The binder covered two neighbouring surfaces of its target, a DUF3006 family protein from Halocatena: the exposed side of the C-terminal helix, and a patch of strands and loops carrying both aromatic and charged side chains. The structures and binding outcomes described here all came from computation, and none was measured.

Target sequence: MTEYRVSFDAIEDEVAKLILYKDGEFQEHLRYRIEELPDGAERNHLGGDFRPEFDDEGTITALHYDEELSERKREEAKEGVKRFKEKLEDS

Starting binder, a helical minibinder of 93 residues: MSFKEFAEKVAKLFRKKGVTDLSLNEIVALAYIVKEKFGASLEEIENFLKSLGLDEELIKKAIEFVKKVGKIPNSYREMVKEMDEILMEFINQ

Predicted complex (target, then binder):
């Protein structure tokens, strides 16, 4: 089963910049004007993660904000930094 | 500190501590550290990462990410900041 994730990474000049991942790997850099964000995504979701919905042509039609996924990604990043520091300390 | 000096100190640190097994996210973060600190080109970033003895396949993926994404994504900002602070703490010892 293919698994997709979208992260909301920046807003620049009213353009939202998001990243599409497929099975944990970078696929595409997505750009939308804020007013044209797919259904379910809003400006205040900056920094969050979503499950995308696609039409038959592979176009994203909705972005379902996933709070649990977003928290898990934040914790993974924190744990990664902690492990990096431990690698430098344990020698 | 120049990019060359930073890179040499990080390489010495990694060799002293035996650091060779970093995740893709950590390697991407290292790439953005030198990109943000020194304006390093993609070629300079790749050479830096290779000088650290990191997995060549993961380096390739990290370089492709930075090339396609460009400006540091929000999801990496805190990791980059924290890893930079950690590196600076150790290379100044």
């Amino acid at each position: 089963m293919t698994e997709y994730r979208v992260s909301f990474d920046a807003i620049e000049d009213e353009v939202a910049k998001l990243i599409l991942y497929k099975d944990g790997e970078f696929q595409e850099h997505l750009r939308y004007r804020i007013e044209e964000l797919p259904d379910g995504a809003e400006r205040n979701h900056l920094g969050g993660d979503f499950r995308p919905e696609f039409d038959d042509e592979g176009t994203i039609t909705a972005l379902h904000y996933d709070e649990e996924l977003s928290e898990r990604k934040r914790e993974e990043a924190k744990e990664g930094v902690k492990r990096f520091k431990e690698k430098l300390e344990d020698s | 500190m120049s990019f060359k000096e930073f890179a040499e100190k990080v390489a010495k640190l990694f060799r002293k501590k035996g650091v060779t097994d970093l995740s893709l996210n950590e390697i991407v973060a290292l790439a953005y550290i030198v990109k943000e600190k020194f304006g390093a080109s993609l070629e300079e970033i790749e050479n830096f990462l290779k000088s650290l003895g990191l997995d060549e396949e993961l380096i390739k993926k990290a370089i492709e990410f930075v090339k396609k994404v460009g400006k540091i994504p929000n999801s990496y900002r805190e990791m980059v900041k924290e890893m930079d602070e950690i590196l600076m703490e150790f290379i100044n010892q």

At the outset, the binder's first and fifth helices gathered around the target's F84 and L88, its fourth helix lay against the target's I19 and F26, and the start of its fifth helix met the target's D9. Each design was made from, and compared with, the best so far, called the template.

I72P, in the loop before the binder's fifth helix, was predicted to be advantageous. Neither residue made steady contact with the target, so the proline may have acted by stiffening the loop. Nearby, the binder's N74 added a backbone hydrogen bond to the target's D9 and its M79 reached the target's G80, although a few other contacts were lost. This design became the template.

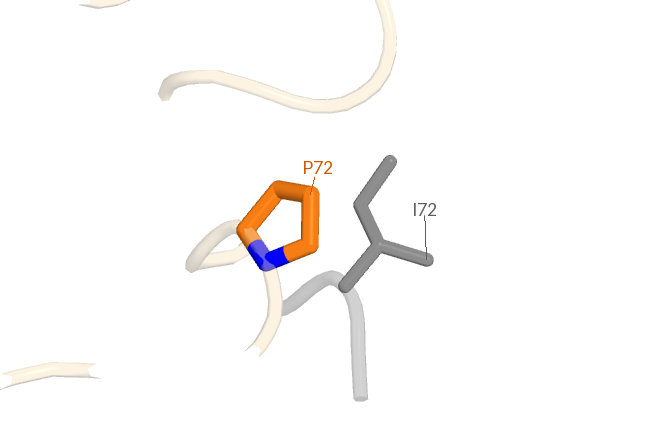
I72P, with no target residue near enough to draw; in the close-ups, old side chains are gray, new ones orange and target residues blue. Each close-up shows one of several predicted models, with close polar atoms joined by dashes; a bond that most other predictions lack is treated as absent in the text.

N74L with S75E, at the start of the fifth helix, was predicted to strengthen binding greatly. The leucine kept the backbone hydrogen bond and packing with the target's D9, and exchanged contacts with G47 for packing on L46. Where serine had only grazed the target, glutamate formed a salt bridge with R5 and a hydrogen bond with Y21, apparently enough to offset the like charge of the target's nearby D49. Both substitutions were carried forward, and their shares of the gain were not separated.

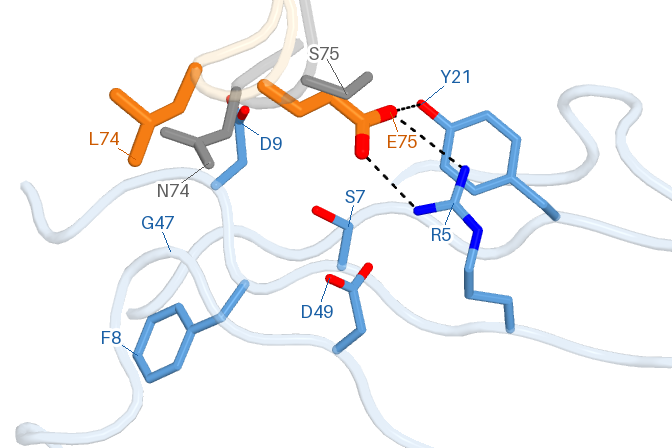
N74L and S75E with the target's R5, S7, D9, Y21 and D49.

L22P, L74R, E82Y and L87M together were predicted to be damaging. The arginine bonded extensively to the target, including a salt bridge with D49, and the residues at 82 and 87 kept their partners. The loop proline, however, lost leucine's packing on the target's F84 and scarcely reached K87. The new polar bonds may not have repaid the lost hydrophobic contact.

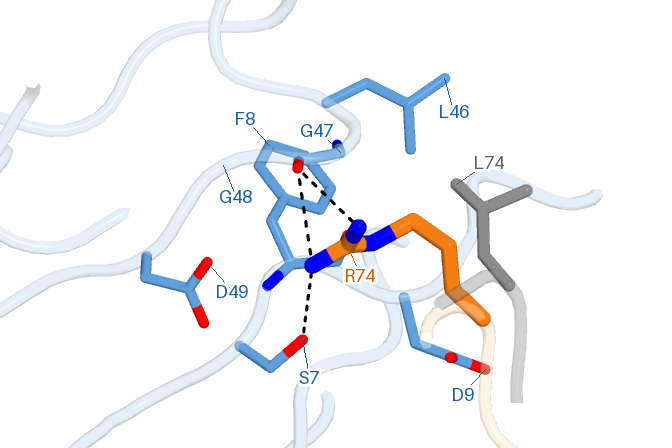
L74R beside the target's S7, F8, D9, G47 and D49.

The combination of V19D, F65I, K68N and M83R was predicted to weaken binding severely, and no reliable bound arrangement emerged. In the template, the binder's V19 had rested on the target's K87, F65 and K68 on F26, and M83 on F84. Introducing charges at two packing positions while shortening two other side chains plausibly undermined both halves of the interface.

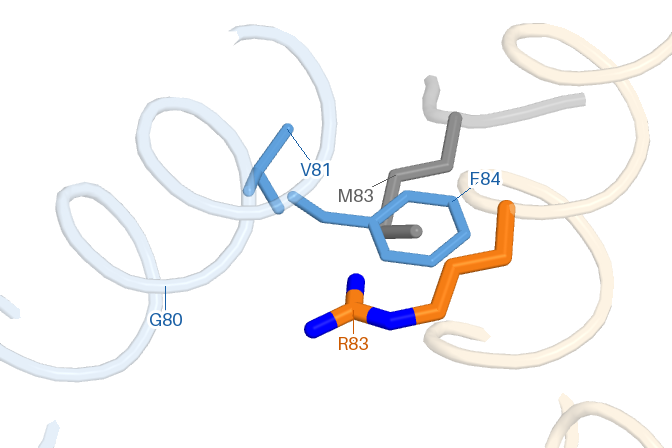
M83R near the target's G80, V81 and F84.

E75N with E82L was predicted to be very damaging. Leucine packed on the target's V81 as glutamate had, but the short, neutral asparagine lost both the salt bridge to R5 and the hydrogen bond to Y21. That made binder position 75 the likelier source of the loss.

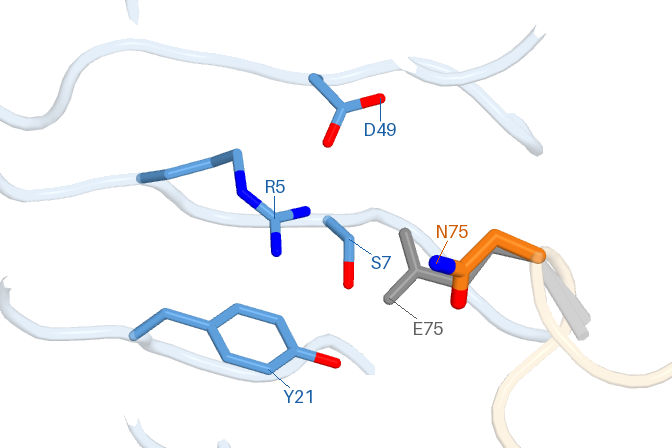
E75N with the target's R5, S7, Y21 and D49.

F65Y, in the fourth helix, was predicted to be tolerated. The ring still lay against the target's Y21 and F26, and its new hydroxyl bonded to Y21, while the binder's E75 lost its own bond to that residue. One hydrogen bond seemed simply to replace another, and the template kept phenylalanine.

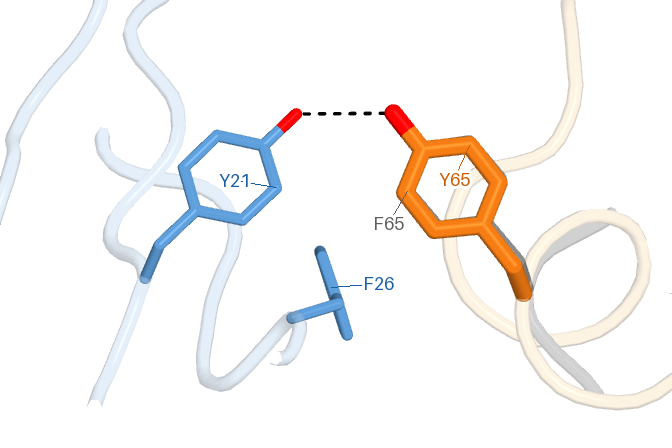
F65Y against the target's Y21 and F26.

For E75P with M83Q, the prediction was much weaker binding. Glutamine still packed on the target's F84. Proline settled against the target's A77 but, lacking a carboxylate, could hold neither R5 nor Y21, which again pointed toward position 75.

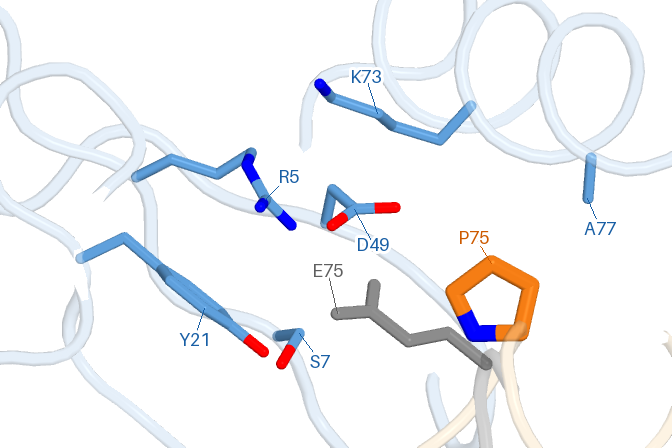
E75P among the target's R5, Y21, D49 and A77.

F14N, L22M, L74N and E75D were jointly predicted to be damaging. Aspartate preserved the salt bridge with the target's R5 but, being one carbon shorter, missed Y21. N14 abandoned the packing on the target's F84 and L88, M22 retained F84 but not K87, and N74 bonded to the backbone of F8 while leaving L46. With losses at all four sites, none could be singled out.

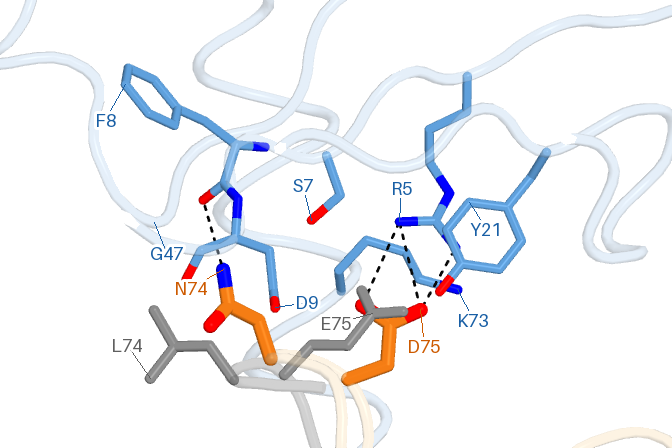
E75D and L74N with the target's R5, F8, D9 and Y21.

Pairing D21L with L87F was predicted to weaken binding. Both positions kept their contacts, a backbone hydrogen bond to the target's K87 and packing on F84 respectively. Yet the binder's F14 came off F84 and its L22 off K87, suggesting that the bulkier side chains had displaced their neighbours.

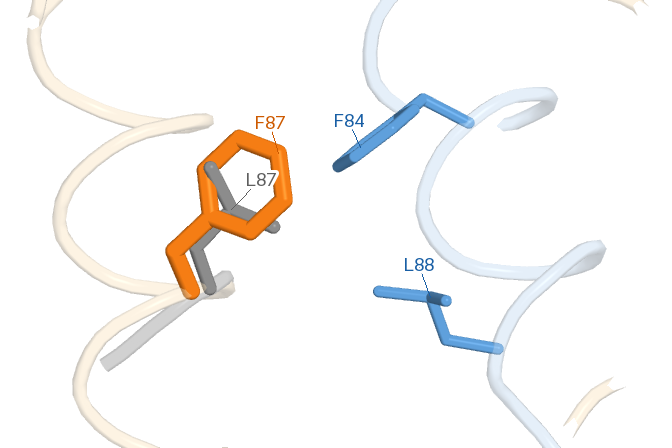
L87F beside the target's F84 and L88.

L24K, E26Q, E78Y and V80I together were predicted to strengthen binding. In the fifth helix, tyrosine spread its ring over the target's A77, K78 and V81, where glutamate had made no lasting contact. In the second helix, Q26 traded a salt bridge with the target's K87 for a hydrogen bond to the backbone of G80, and the binder's D21 took over the lysine. K24 only brushed the target, and I80 stayed clear of it. The added aromatic packing was a plausible contributor, though untested alone, and all four entered the template.

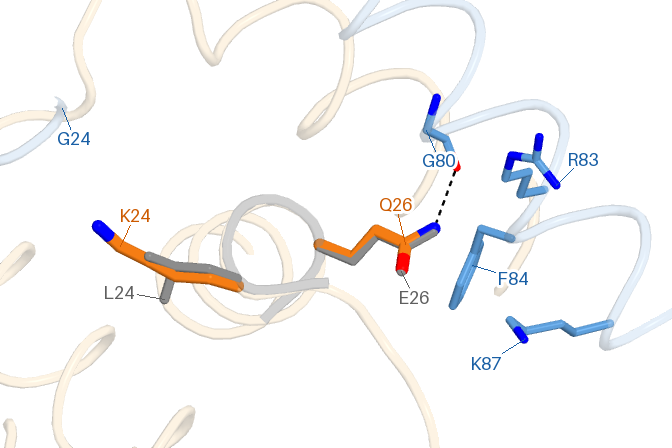
E26Q and L24K with the target's G24, G80, F84 and K87.

A design bearing K17R, L22R, E75D and F90N was predicted to be damaging. R17 gained a salt bridge with the target's D90 but lost a hydrogen bond to the backbone of L88, and R22 no longer packed on K87. Aspartate again held the target's R5 without reaching Y21, while N90 gave up most of phenylalanine's cover of L88 and E89. The added salt bridges apparently could not compensate.

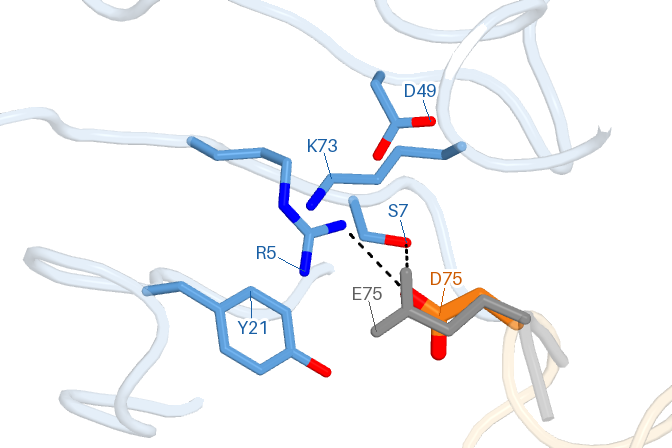
E75D with the target's R5, Y21 and D49.

K60E with M83Q was predicted to leave binding essentially unchanged, and was not retained. Binder position 60 had no steady contact either way, and glutamine packed on the target's F84 as methionine had. This suggested that proline had been the main problem in the earlier E75P and M83Q pair.

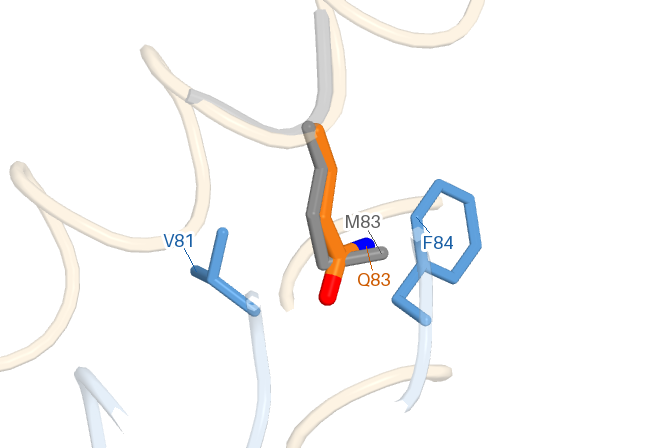
M83Q next to the target's V81 and F84.

G18N, in the loop after the first helix, was predicted to be neutral. Neither residue engaged the target steadily, and the template stayed as it was.

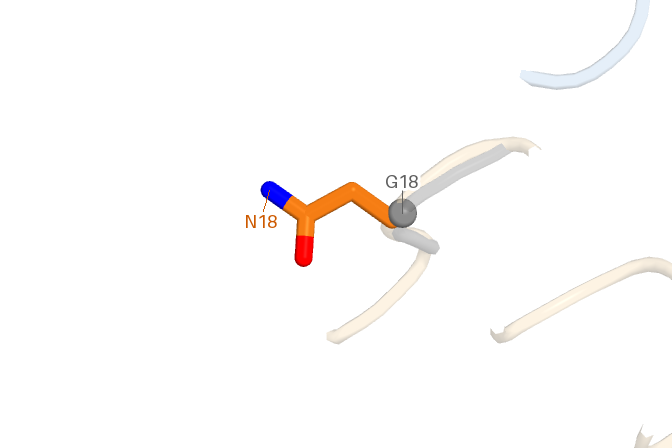
G18N, with no target residue close enough to be shown.

Combining L74E, E75P, Y78E and M83I was predicted to weaken binding sharply. E74 lost the backbone hydrogen bond to the target's D9 and put a negative charge beside that aspartate. P75 released the target's R5 and Y21, and E78 left the patch around V81 that tyrosine had covered. Only I83, against the target's F84, preserved its predecessor's role.

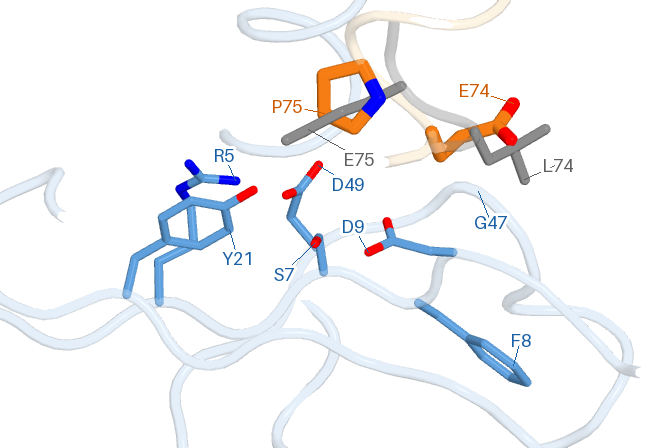
L74E and E75P with the target's R5, D9, Y21, G47 and D49.

I86Y, in the fifth helix, was predicted to be tolerated. Tyrosine kept contact with the target's K85, left F84 for L88 and hydrogen-bonded to E89, which the binder's F90 no longer packed against. The gains and losses appeared to cancel, so isoleucine remained.

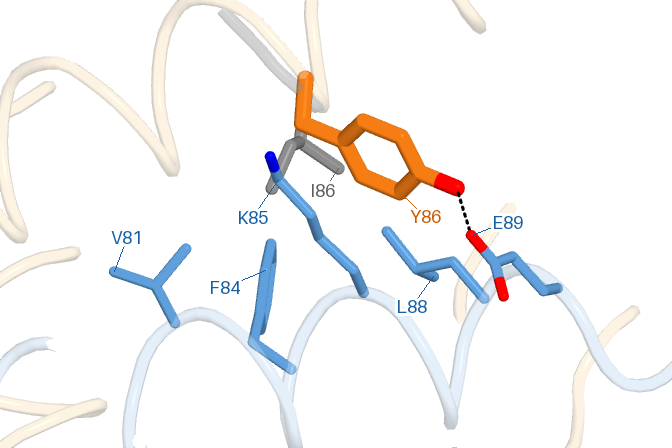
I86Y among the target's F84, K85, L88 and E89.

D21S made no appreciable difference to predicted binding and was not kept. The salt bridge from this loop position to the target's K87 gave way to a backbone hydrogen bond, implying that the charge pair was dispensable.

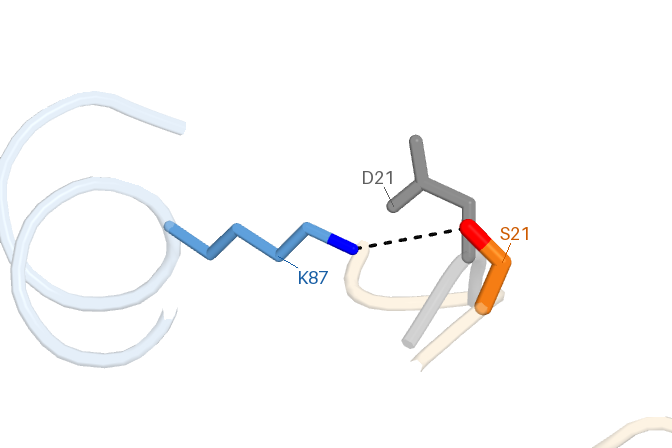
D21S beside the target's K87.

L74Y was predicted to be damaging. Tyrosine maintained the contacts with the target's D9 but lay on G47 instead of L46. The binder's E75 also lost the target's Y21, and its F65 lost F26, so the large ring may have shifted the binder on the strands.

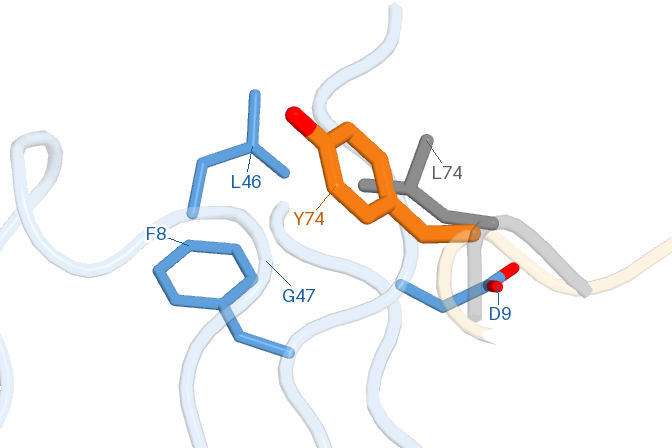
L74Y with the target's F8, D9, L46 and G47.

P73R with E75P was predicted to be severely damaging. Arginine gave up the loop proline's packing on the target's I19 for contact with D9, and brought a positive charge close to R5 just as the glutamate that paired with R5 was removed. The binder's F65 also came away from the target's Y21 and F26.

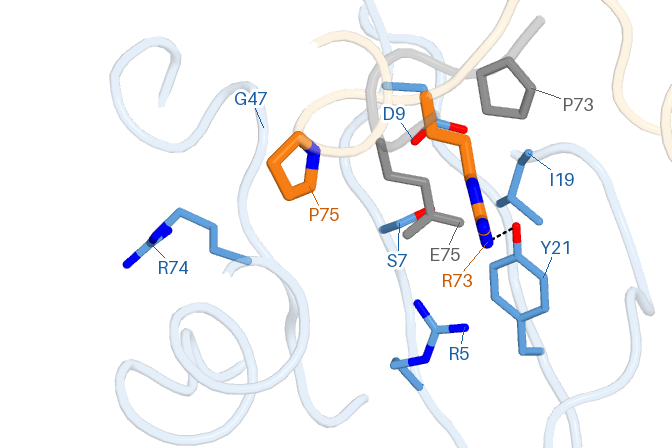
E75P and P73R with the target's R5, D9, I19 and Y21.

The best design overall therefore carried L24K, E26Q, I72P, N74L, S75E, E78Y and V80I. It was predicted to bind far more strongly than the starting binder, with a confidently modelled interface.

Final sequence: MSFKEFAEKVAKLFRKKGVTDLSKNQIVALAYIVKEKFGASLEEIENFLKSLGLDEELIKKAIEFVKKVGKPPLEYRYMIKEMDEILMEFINQ

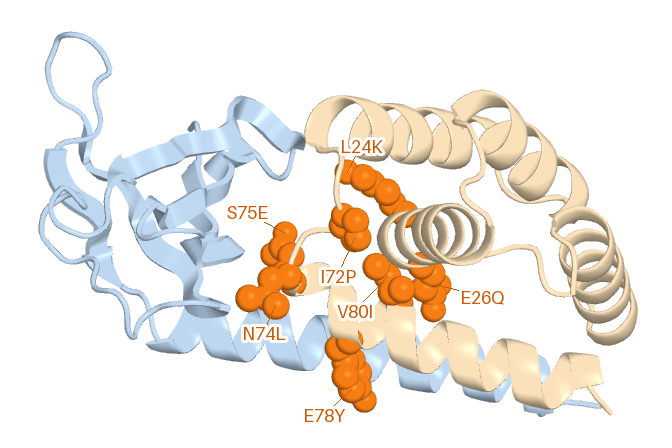
The whole final complex, with the target pale blue, the binder pale orange and the side chains that differ from the start as orange spheres.

On the target's strands, the predictions favored glutamate at binder position 75, long enough to engage both R5 and Y21; every design that replaced it fared worse, though always alongside other substitutions. They favored leucine at 74, against the target's D9 and L46, and prolines at 72 and 73. Either phenylalanine or tyrosine served at 65, against the target's Y21 and F26.

On the target's helix, they favored a hydrophobic enclosure of F84 and L88 by the binder's F14, L22, L87 and F90, with Y78 over the target's A77 and V81. Binder positions 18, 21, 83 and 86 accepted some variation. The changes to avoid, judging mostly from combined substitutions, were shortening or neutralizing the acid at 75, placing a large ring at 74 or a positive charge at 73, and trading hydrophobic packing for extra polar bonds.